# Mutating an antibody Fv against Bacillales thioredoxin

The target is thioredoxin from Bacillales: MKELQENELESIKDDVYLLYLYTPFCGTCQLAAKMLSVAEEMLPGVAFYKNNVNYSPVFAKAFQIESVPCFLLFKDGKLVEKGYAFRSVSYLYELIKQKTSETSSM

The starting Fv, numbered sequentially along each chain: VH: QVQLVQSGAEVKKPGASVKVSCKAFGYTFTDYTIHWVRQAPGQGLEWVGWIDPQNGITNYAQKFQGRVTMTRDTSISTAYMELSRLRSDDTAVYYCARDVDITDALDIWGQGTMVTVSS VL: DIQMTQSPSSVSASVGDRVTIACRASESIRTALNWYQQRPGKAPQLLIYAASTLHSGVPSRFSGSGSGTDFTLTINSLQPEDFATYYCQQEYGDTMTFGGGTKLEIK

In silico complex, binder last:
């Protein structure tokens, strides 16, 4: 996953992307990152980015990030999922496919 | 009230090991990373490493690799730091401290445990 | 590891004075810098996190500033309880390092 700085987080151009938020002193974040690395390989149509939230206090406040690890899933510039539970690679794979393949509004 | 309570002072000989405990009160132990920081007499603060109590994942400062082991027992909300092959320059106060989620600041510190290594 | 350099190593000041303590990182840490106060015989206490945000209960006479590599802690109108040692600490990467400390002594 590519590291982005805070000033890059709101200029992402990909149609579908996941933004992974973490801190360096977090064992649960390390496990989440491993799961996301595998999910990234399984989902070539989805761009995966990461950000150390210690460097992104304005962004964290704006998106109400209350804990790490956290992921934000975007489709066409719109936030479609914010999650704190990573569970498994299979869970992440199915969630990402479901949320990016469906129309959320009527 | 939120606090970390550490085990009592220890006196050790060179070559021995010491195990310091850090018991958490007033918060969900597994939700916060525990750091260990030491301070030799009259000296500054030196980071030893951290443990994530939820999963037991650790990271140690390079200086302590191979000599330090950090563990936890979630059933009693207690973290441990064991330092082996002690030398006189390991004489220090050893603190445990809680990492604040998303800022990694150390907001709650134990009272410290003096470890004295003398022949 | 990112090296943290504090200056001065000690400073003498009087009650009511304004004191500034500097901290420099060996590479950019943006705003990932914390300040701690340690009174003699006590554990350190968090003062400031994210370079400039006061921790809960910290008096407003304390302030932090800076980003990148250069940071300052400022104490306005020193009080008797402020005579202590102050440490900066960075949280960049997968290691944590502290500055060498600045001892603030009564003049």
């Amino acid at each position: 996953m590519k590291e982005l700085q805070e000033n890059e987080l709101e200029s992402i151009k990909d149609d579908v992307y996941l933004l992974y938020l973490y801190t360096p002193f977090c064992g649960t974040c390390q496990l989440a990152a491993k799961m996301l690395s595998v999910a990234e390989e399984m989902l070539p149509g989805v761009a995966f980015y990461k950000n150390n939230v210690n460097y992104s206090p304005v962004f964290a406040k704006a998106f109400q990030i209350e804990s790490v690890p956290c992921f934000l899933l975007f489709k066409d510039g719109k936030l479609v999922e914010k999650g704190y539970a990573f569970r498994s690679v299979s869970y992440l794979y199915e969630l990402i496919k479901q949320k990016t393949s469906e129309t959320s509004s009527m | 009230q939120v606090q970390l309570v550490q085990s009592g002072a220890e006196v050790k000989k060179p070559g021995a090991s010491v195990k310091v405990s850090c018991k958490a009160f007033g918060y969900t132990f597994t939700d916060y990373t525990i750091h260990w920081v030491r301070q030799a007499p009259g000296q500054g603060l030196e980071w030893v490493g951290w443990i994530d109590p939820q999963n037991g994942i650790t990271n140690y400062a390079q200086k302590f690799q191979g000599r330090v082991t950090m563990t936890r027992d979630t059933s009693i909300s207690t973290a441990y730091m064991e330092l082996s092959r002690l030398r006189s320059d390991d004489t220090a106060v050893y603190y445990c401290a809680r990492d604040v989620d998303i800022t990694d600041a150390l907001d709650i510190w134990g009272q410290g445990t003096m470890v004295t290594v003398s022949s | 590891d990112i090296q943290m350099t504090q200056s001065p190593s000690s400073v003498s000041a009087s009650v009511g004075d304004r004191v500034t303590i500097a901290c420099r990182a060996s590479e950019s840490i943006r705003t990932a810098l914390n300040w701690y106060q340690q009174r003699p015989g006590k554990a350190p206490q968090l003062l400031i996190y994210a370079a400039s945000t006061l921790h809960s209960g910290v008096p407003s006479r304390f302030s932090g500033s800076g980003s990148g590599t250069d940071f300052t802690l400022t104490i306005n109108s020193l009080q008797p309880e402020d005579f202590a040692t102050y440490y900066c600490q960075q949280e960049y990467g997968d290691t944590m390092t502290f500055g060498g400390g600045t001892k603030l002594e009564i003049k």

All structures and binding effects here are computed, and none has been tested experimentally.

## Trial 1: VH I102L

It would seem that VH I102L leaves predicted affinity about where it was. In CDR-H3, isoleucine rests against target V53, S67 and V68. Leucine keeps S67 and V68 but trades V53 for I65 and E66, while VH D104 loses its packing against target T23. These changes may roughly cancel, and the starting Fv remains the working design.

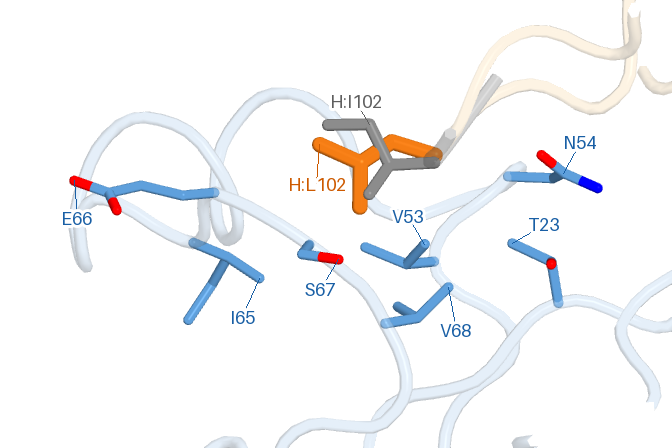
VH I102L, with the old side chain gray, the new one orange, and target residues including V53, I65, S67 and V68 blue. Here and below, any dashes link polar atoms that lie close in one sampled model; the description keeps to bonds found in a majority of the models.

## Trial 2: VH D104N and VL T95R

Benchmarked against the working design, the VH D104N plus VL T95R variant ranks lower for predicted binding. D104 in CDR-H3 hydrogen-bonds to target T23 and N54 and lies against T23 and F25, whereas T95 in CDR-L3 only grazes F25. The variant cannot be placed reliably on the target, and neither mutation can be blamed alone. Both are dropped.

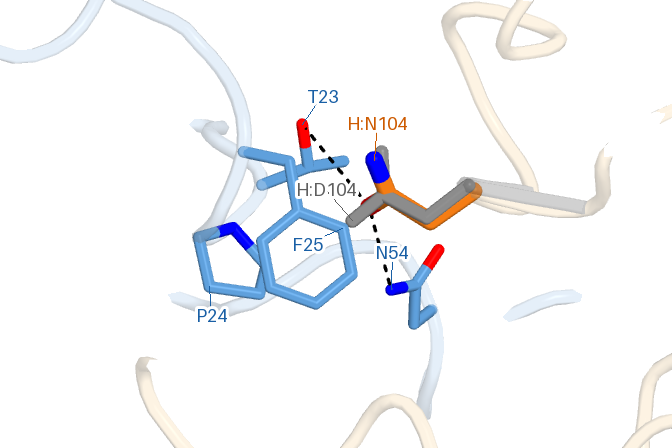
VH D104N beside target T23, F25 and N54.

## Trial 3: VH D52Q

Probably, VH D52Q leaves the modeled Fv binding far less tightly. This CDR-H2 aspartate hydrogen-bonds to the backbone of target G27 and T28 and to the T28 side chain. Glutamine is longer and neutral, so it plausibly misfits a site suited to a short carboxylate, though the variant's pose is too uncertain to confirm that. D52 stays.

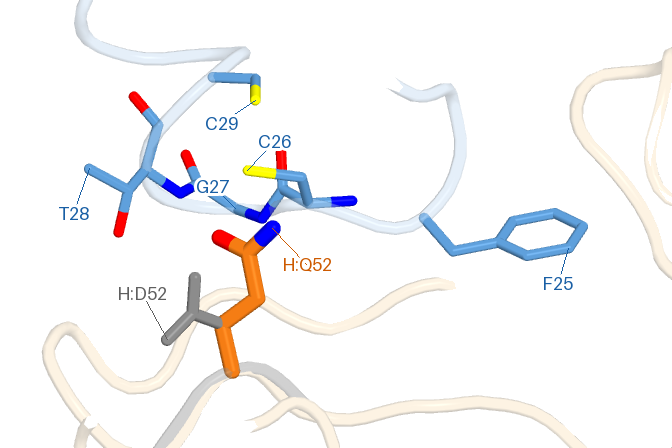
VH D52Q, laid onto the earlier design's pose, near target C26, G27 and T28.

## Trial 4: VH W50M

VH W50M appears to leave predicted affinity much lower. The CDR-H2 tryptophan covers target F25, C26 and G27. No dependable pose emerges with methionine, but a slim, flexible chain seems a poor substitute for a broad, flat ring. The tryptophan is retained.

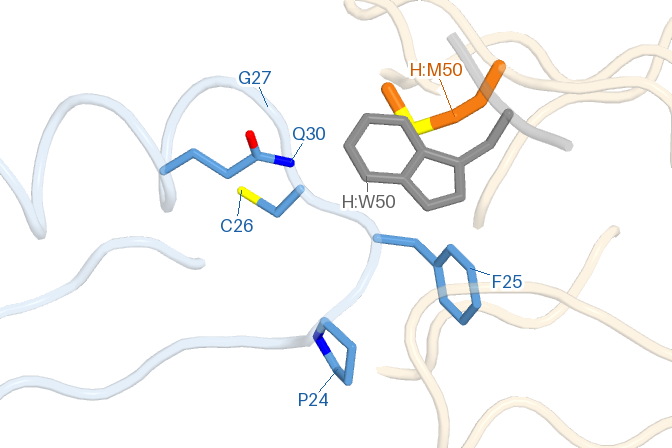
VH W50M with target F25, C26 and G27.

## Trial 5: VL Y92W

Compared with the working design, VL Y92W ranks lower for computed binding. Y92 in CDR-L3 leans on target Y55. Tryptophan keeps the aromatic character but may be too bulky here, which remains a guess without a trustworthy pose. The mutation is discarded.

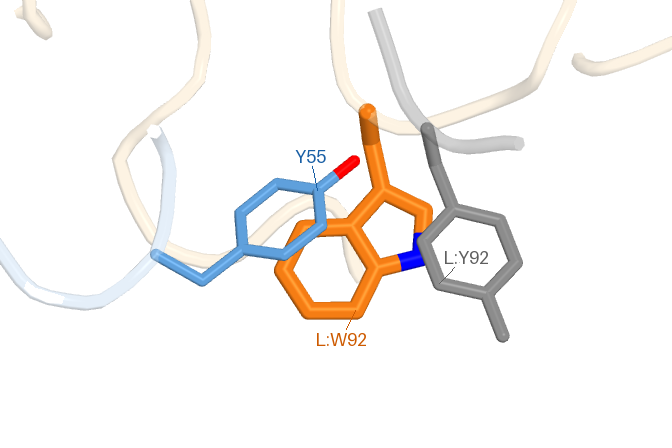
VL Y92W next to target Y55.

## Trial 6: VH N55D and VL Y92F

Together, VH N55D and VL Y92F are expected to leave the Fv binding much less tightly. N55 in CDR-H2 hydrogen-bonds to target T28 and touches L31, while VL Y92 meets target Y55. The pair puts a negative charge near VH D52 and removes the tyrosine hydroxyl. Either could matter, and the new contacts are unresolved. Neither is kept.

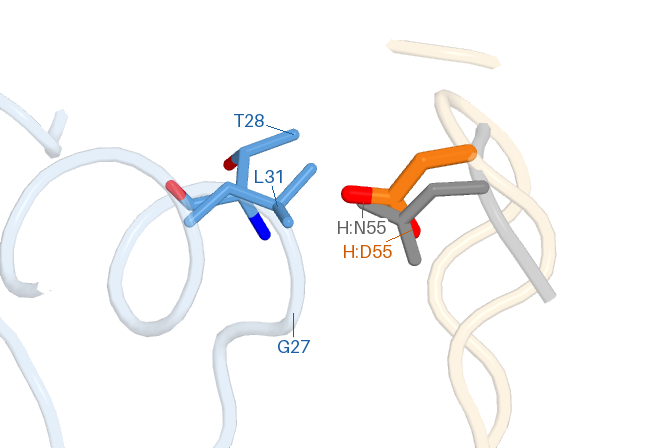
VH N55D near target G27, T28 and L31.

## Trial 7: VH D104I

It would seem that VH D104I lowers predicted affinity. An isoleucine side chain cannot reproduce the aspartate's hydrogen bonds to target T23 and N54. Its placement is uncertain, but the result suggests that extra hydrocarbon near target F25 does not repay that loss. The working design is unchanged.

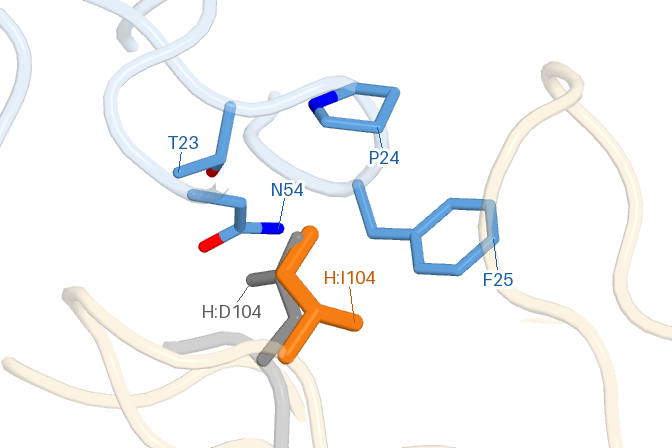
VH D104I with target T23, F25 and N54.

## Trial 8: VH D104H

Set against the working design, VH D104H ranks lower for predicted binding. Histidine can form hydrogen bonds, but no reliable pose shows it taking over those to target T23 and N54. With isoleucine and the asparagine-containing pair also behind, the position seems to favor aspartate's size and charge, so D104 stays.

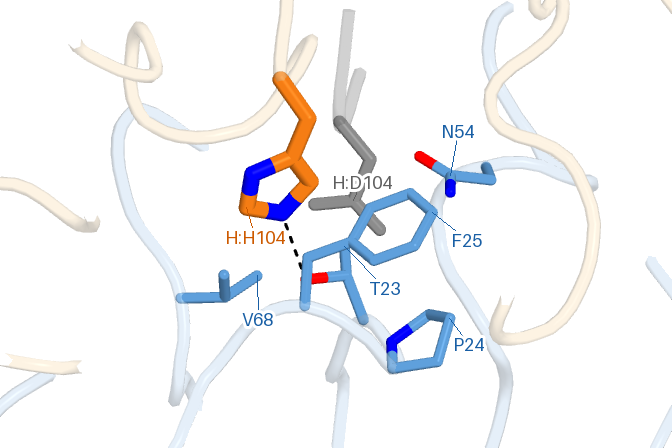
VH D104H among target T23, F25, N54 and V68.

## Trial 9: VL E91V

Probably, VL E91V leaves the modeled Fv binding more tightly. The CDR-L3 glutamate lies against target F25 and N54. Valine instead makes a backbone hydrogen bond with N54, and VL A32 loses its contact with target Y55. A likely reading is that removing a partly buried charge saves a desolvation cost and lets the loop settle against N54. E91V joins the working design.

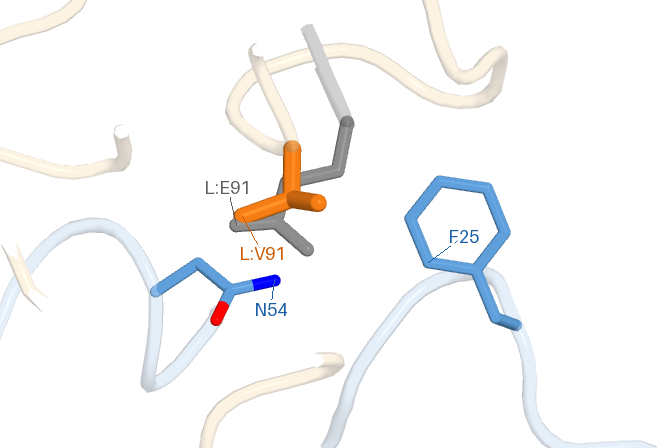
VL E91V beside target F25 and N54.

## Trial 10: VH I57Q

VH I57Q seems to leave computed affinity far lower. I57 in CDR-H2 nestles against target G27 and L31, a surface suited to a nonpolar side chain. Glutamine's polar amide presumably fits it poorly, although the variant's contacts cannot be established. The isoleucine remains.

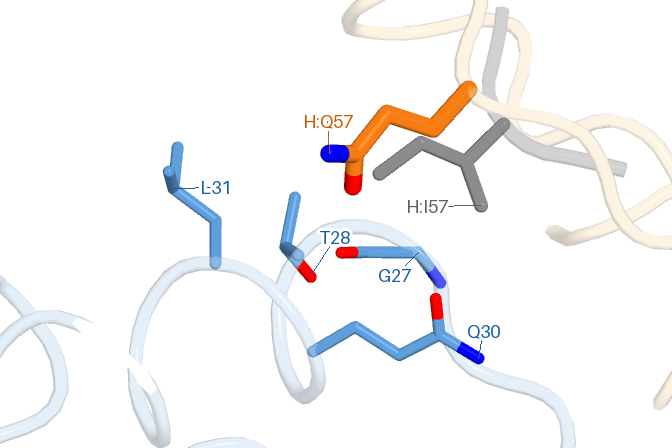
VH I57Q facing target G27, T28 and L31.

## Trial 11: VL A50N and VL Y92S

Benchmarked against the working design, the VL A50N plus VL Y92S variant ranks higher for predicted binding. A50 in CDR-L2 has no consistent target contact, while asparagine reaches target P57. Serine at VL 92 still touches target Y55 and adds backbone hydrogen bonds with N52 and Y55, perhaps because losing the ring lets the loop approach. Both sites gain contacts, so the credit cannot be divided. Both mutations are carried forward.

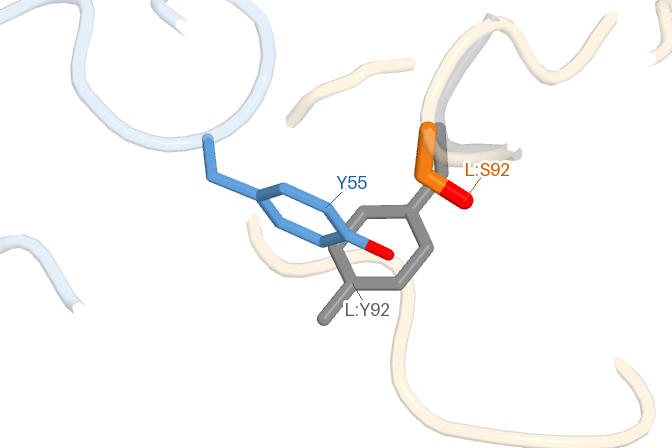
VL Y92S next to target Y55.

## Trial 12: VL A32G

VL A32G is predicted to leave the Fv binding less tightly. In the working design, this CDR-L1 alanine now sits against target N54, which glycine hardly reaches. Deleting the methyl group probably costs a small, useful contact and may also loosen the loop. A32 is kept.

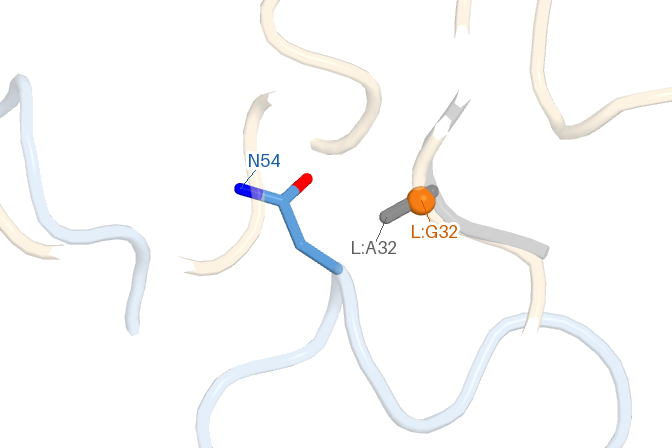
VL A32G beside target N54.

## Trial 13: VL T31W

It would seem that VL T31W reduces modeled affinity. T31 in CDR-L1 only brushes target P57, and tryptophan makes similarly faint contact with E6 and Y55. Meanwhile, VL A32 comes away from target N54, and VL S92 loses its backbone hydrogen bonds with target N52 and Y55. The large ring apparently disturbs its neighbors for little return and is not adopted.

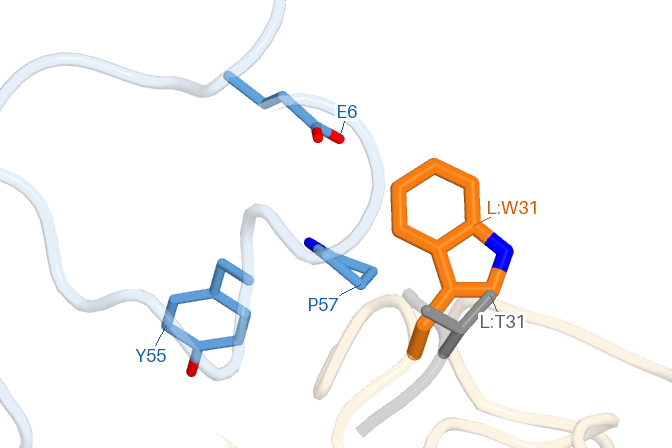
VL T31W with target E6, Y55 and P57.

## Trial 14: VH N55L and VL A32G

Relative to the working design, VH N55L with VL A32G ranks far lower for predicted binding. Leucine touches target T28 and L31 but lacks asparagine's hydrogen bond to T28, and VH D52 loses its bonds to target G27 and T28. The glycine gives up target N54 and just skims Y55. Since A32G alone costs less, N55L probably adds damage by upsetting the CDR-H2 hydrogen-bond network. Both are dropped.

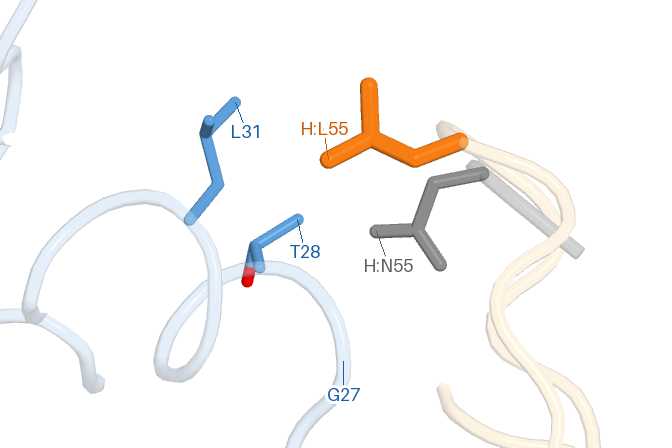
VH N55L near target G27, T28 and L31.

## Trial 15: VL T95Y

Probably, VL T95Y leaves the modeled Fv binding about as tightly as before. Threonine and tyrosine each make only glancing contact with target F25, so the added ring seems to find nothing useful to do. The working design keeps T95.

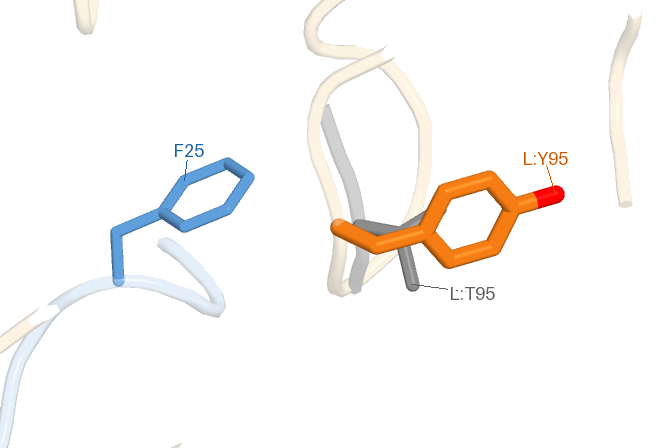
VL T95Y near target F25.

## Trial 16: VH W50V

VH W50V appears to leave predicted affinity much lower. Where tryptophan spans target F25, C26 and G27, valine scarcely reaches F25. VH T33 also loses its hydrogen bond to the F25 backbone. VH W47 picks up contact with F25, and VH I102 shifts from target I65 to V68, evidently without compensating. As with methionine, the missing ring surface is the likely problem, and W50 stays.

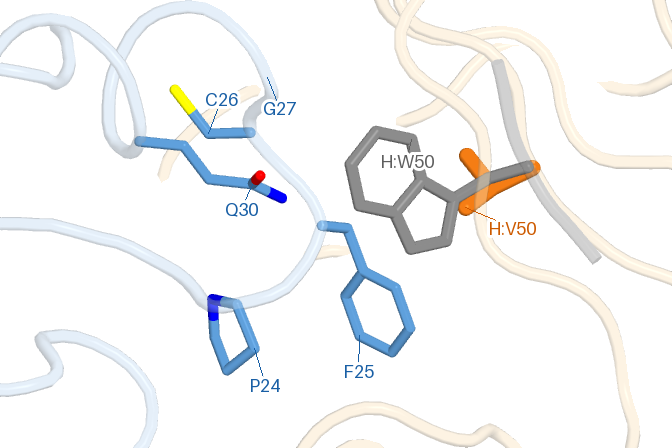
VH W50V with target F25, C26 and G27.

## Trial 17: VH I57E

Against the working design, VH I57E ranks far lower for computed binding. It replaces the hydrocarbon lying on target G27 and L31 with a charged group. The resulting pose is unreliable, but glutamate and glutamine together point to a preference for nonpolar packing here. I57 is retained.

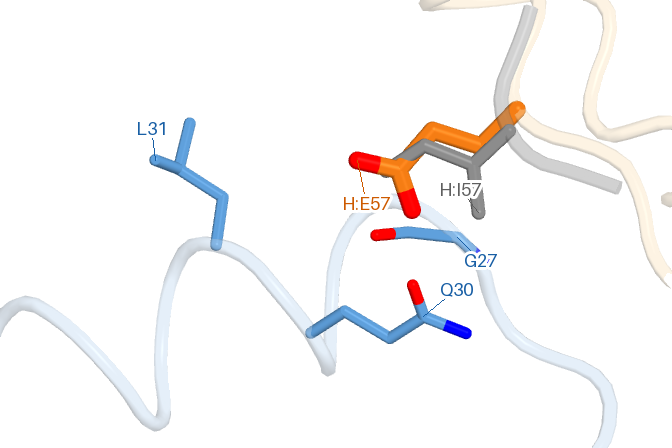
VH I57E facing target G27, Q30 and L31.

## Trial 18: VH D101L

VH D101L is expected to leave the Fv binding more tightly. The CDR-H3 aspartate hydrogen-bonds to target S67 and the V68 backbone, whereas leucine settles against C26 and V68. VL S92 also loses its backbone bond with target N52. Covering nonpolar surface seems worth more here than hydrogen bonds that require stripping water from a carboxylate. D101L enters the working design.

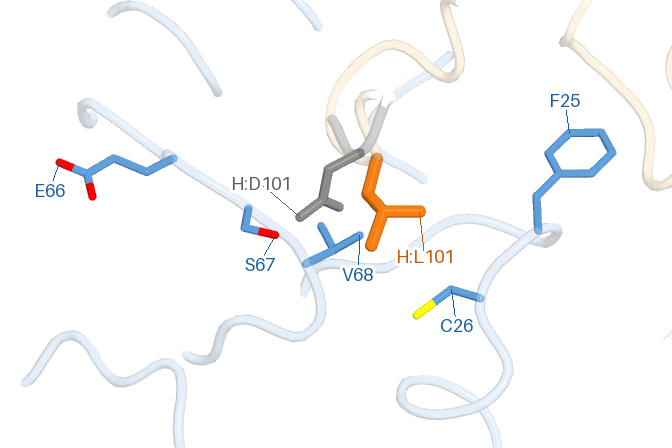
VH D101L among target C26, S67 and V68.

## The final design and what the target favors

The best design combines VH D101L with VL A50N, E91V and Y92S. It ranks far above the starting Fv for predicted binding, and its interface is modeled with confidence.

Its sequence: VH: QVQLVQSGAEVKKPGASVKVSCKAFGYTFTDYTIHWVRQAPGQGLEWVGWIDPQNGITNYAQKFQGRVTMTRDTSISTAYMELSRLRSDDTAVYYCARDVLITDALDIWGQGTMVTVSS VL: DIQMTQSPSSVSASVGDRVTIACRASESIRTALNWYQQRPGKAPQLLIYNASTLHSGVPSRFSGSGSGTDFTLTINSLQPEDFATYYCQQVSGDTMTFGGGTKLEIK

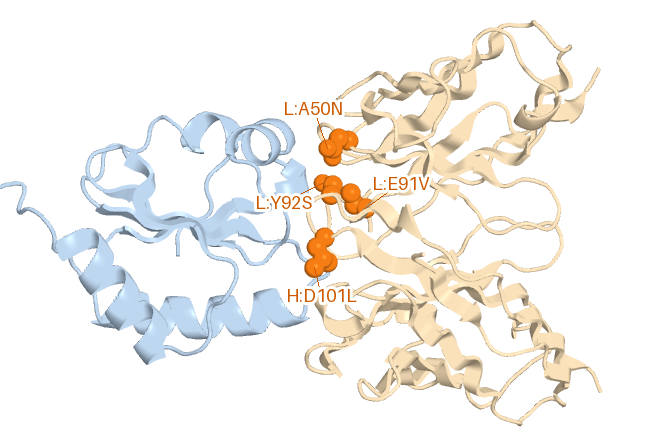
The final complex, with the target pale blue, the Fv pale orange and the mutated side chains as orange spheres.

Around target F25 to L31, the predictions favor a broad aromatic at VH 50, a nonpolar side chain at VH 57, and the short hydrogen-bonding pair VH D52 and N55. Every large predicted loss involves one of these positions. VH T33, VH H35 and VL M96 also meet target F25, though no trial varies them.

In CDR-H3, the favored chemistry depends on the partner: leucine at VH 101 against target C26 and V68, but aspartate at VH 104 for target T23 and N54. VH 102 accepts either isoleucine or leucine.

Near target N54 to P57, the predictions favor compact VL residues: alanine at 32, valine at 91, and the jointly tested asparagine at 50 and serine at 92, with CDR-L3 making backbone hydrogen bonds. They argue against tryptophan at VL 31 or 92, glycine at VL 32, a smaller residue at VH 50, polar groups at VH 57, and disturbing the hydrogen bonds to target G27 and T28.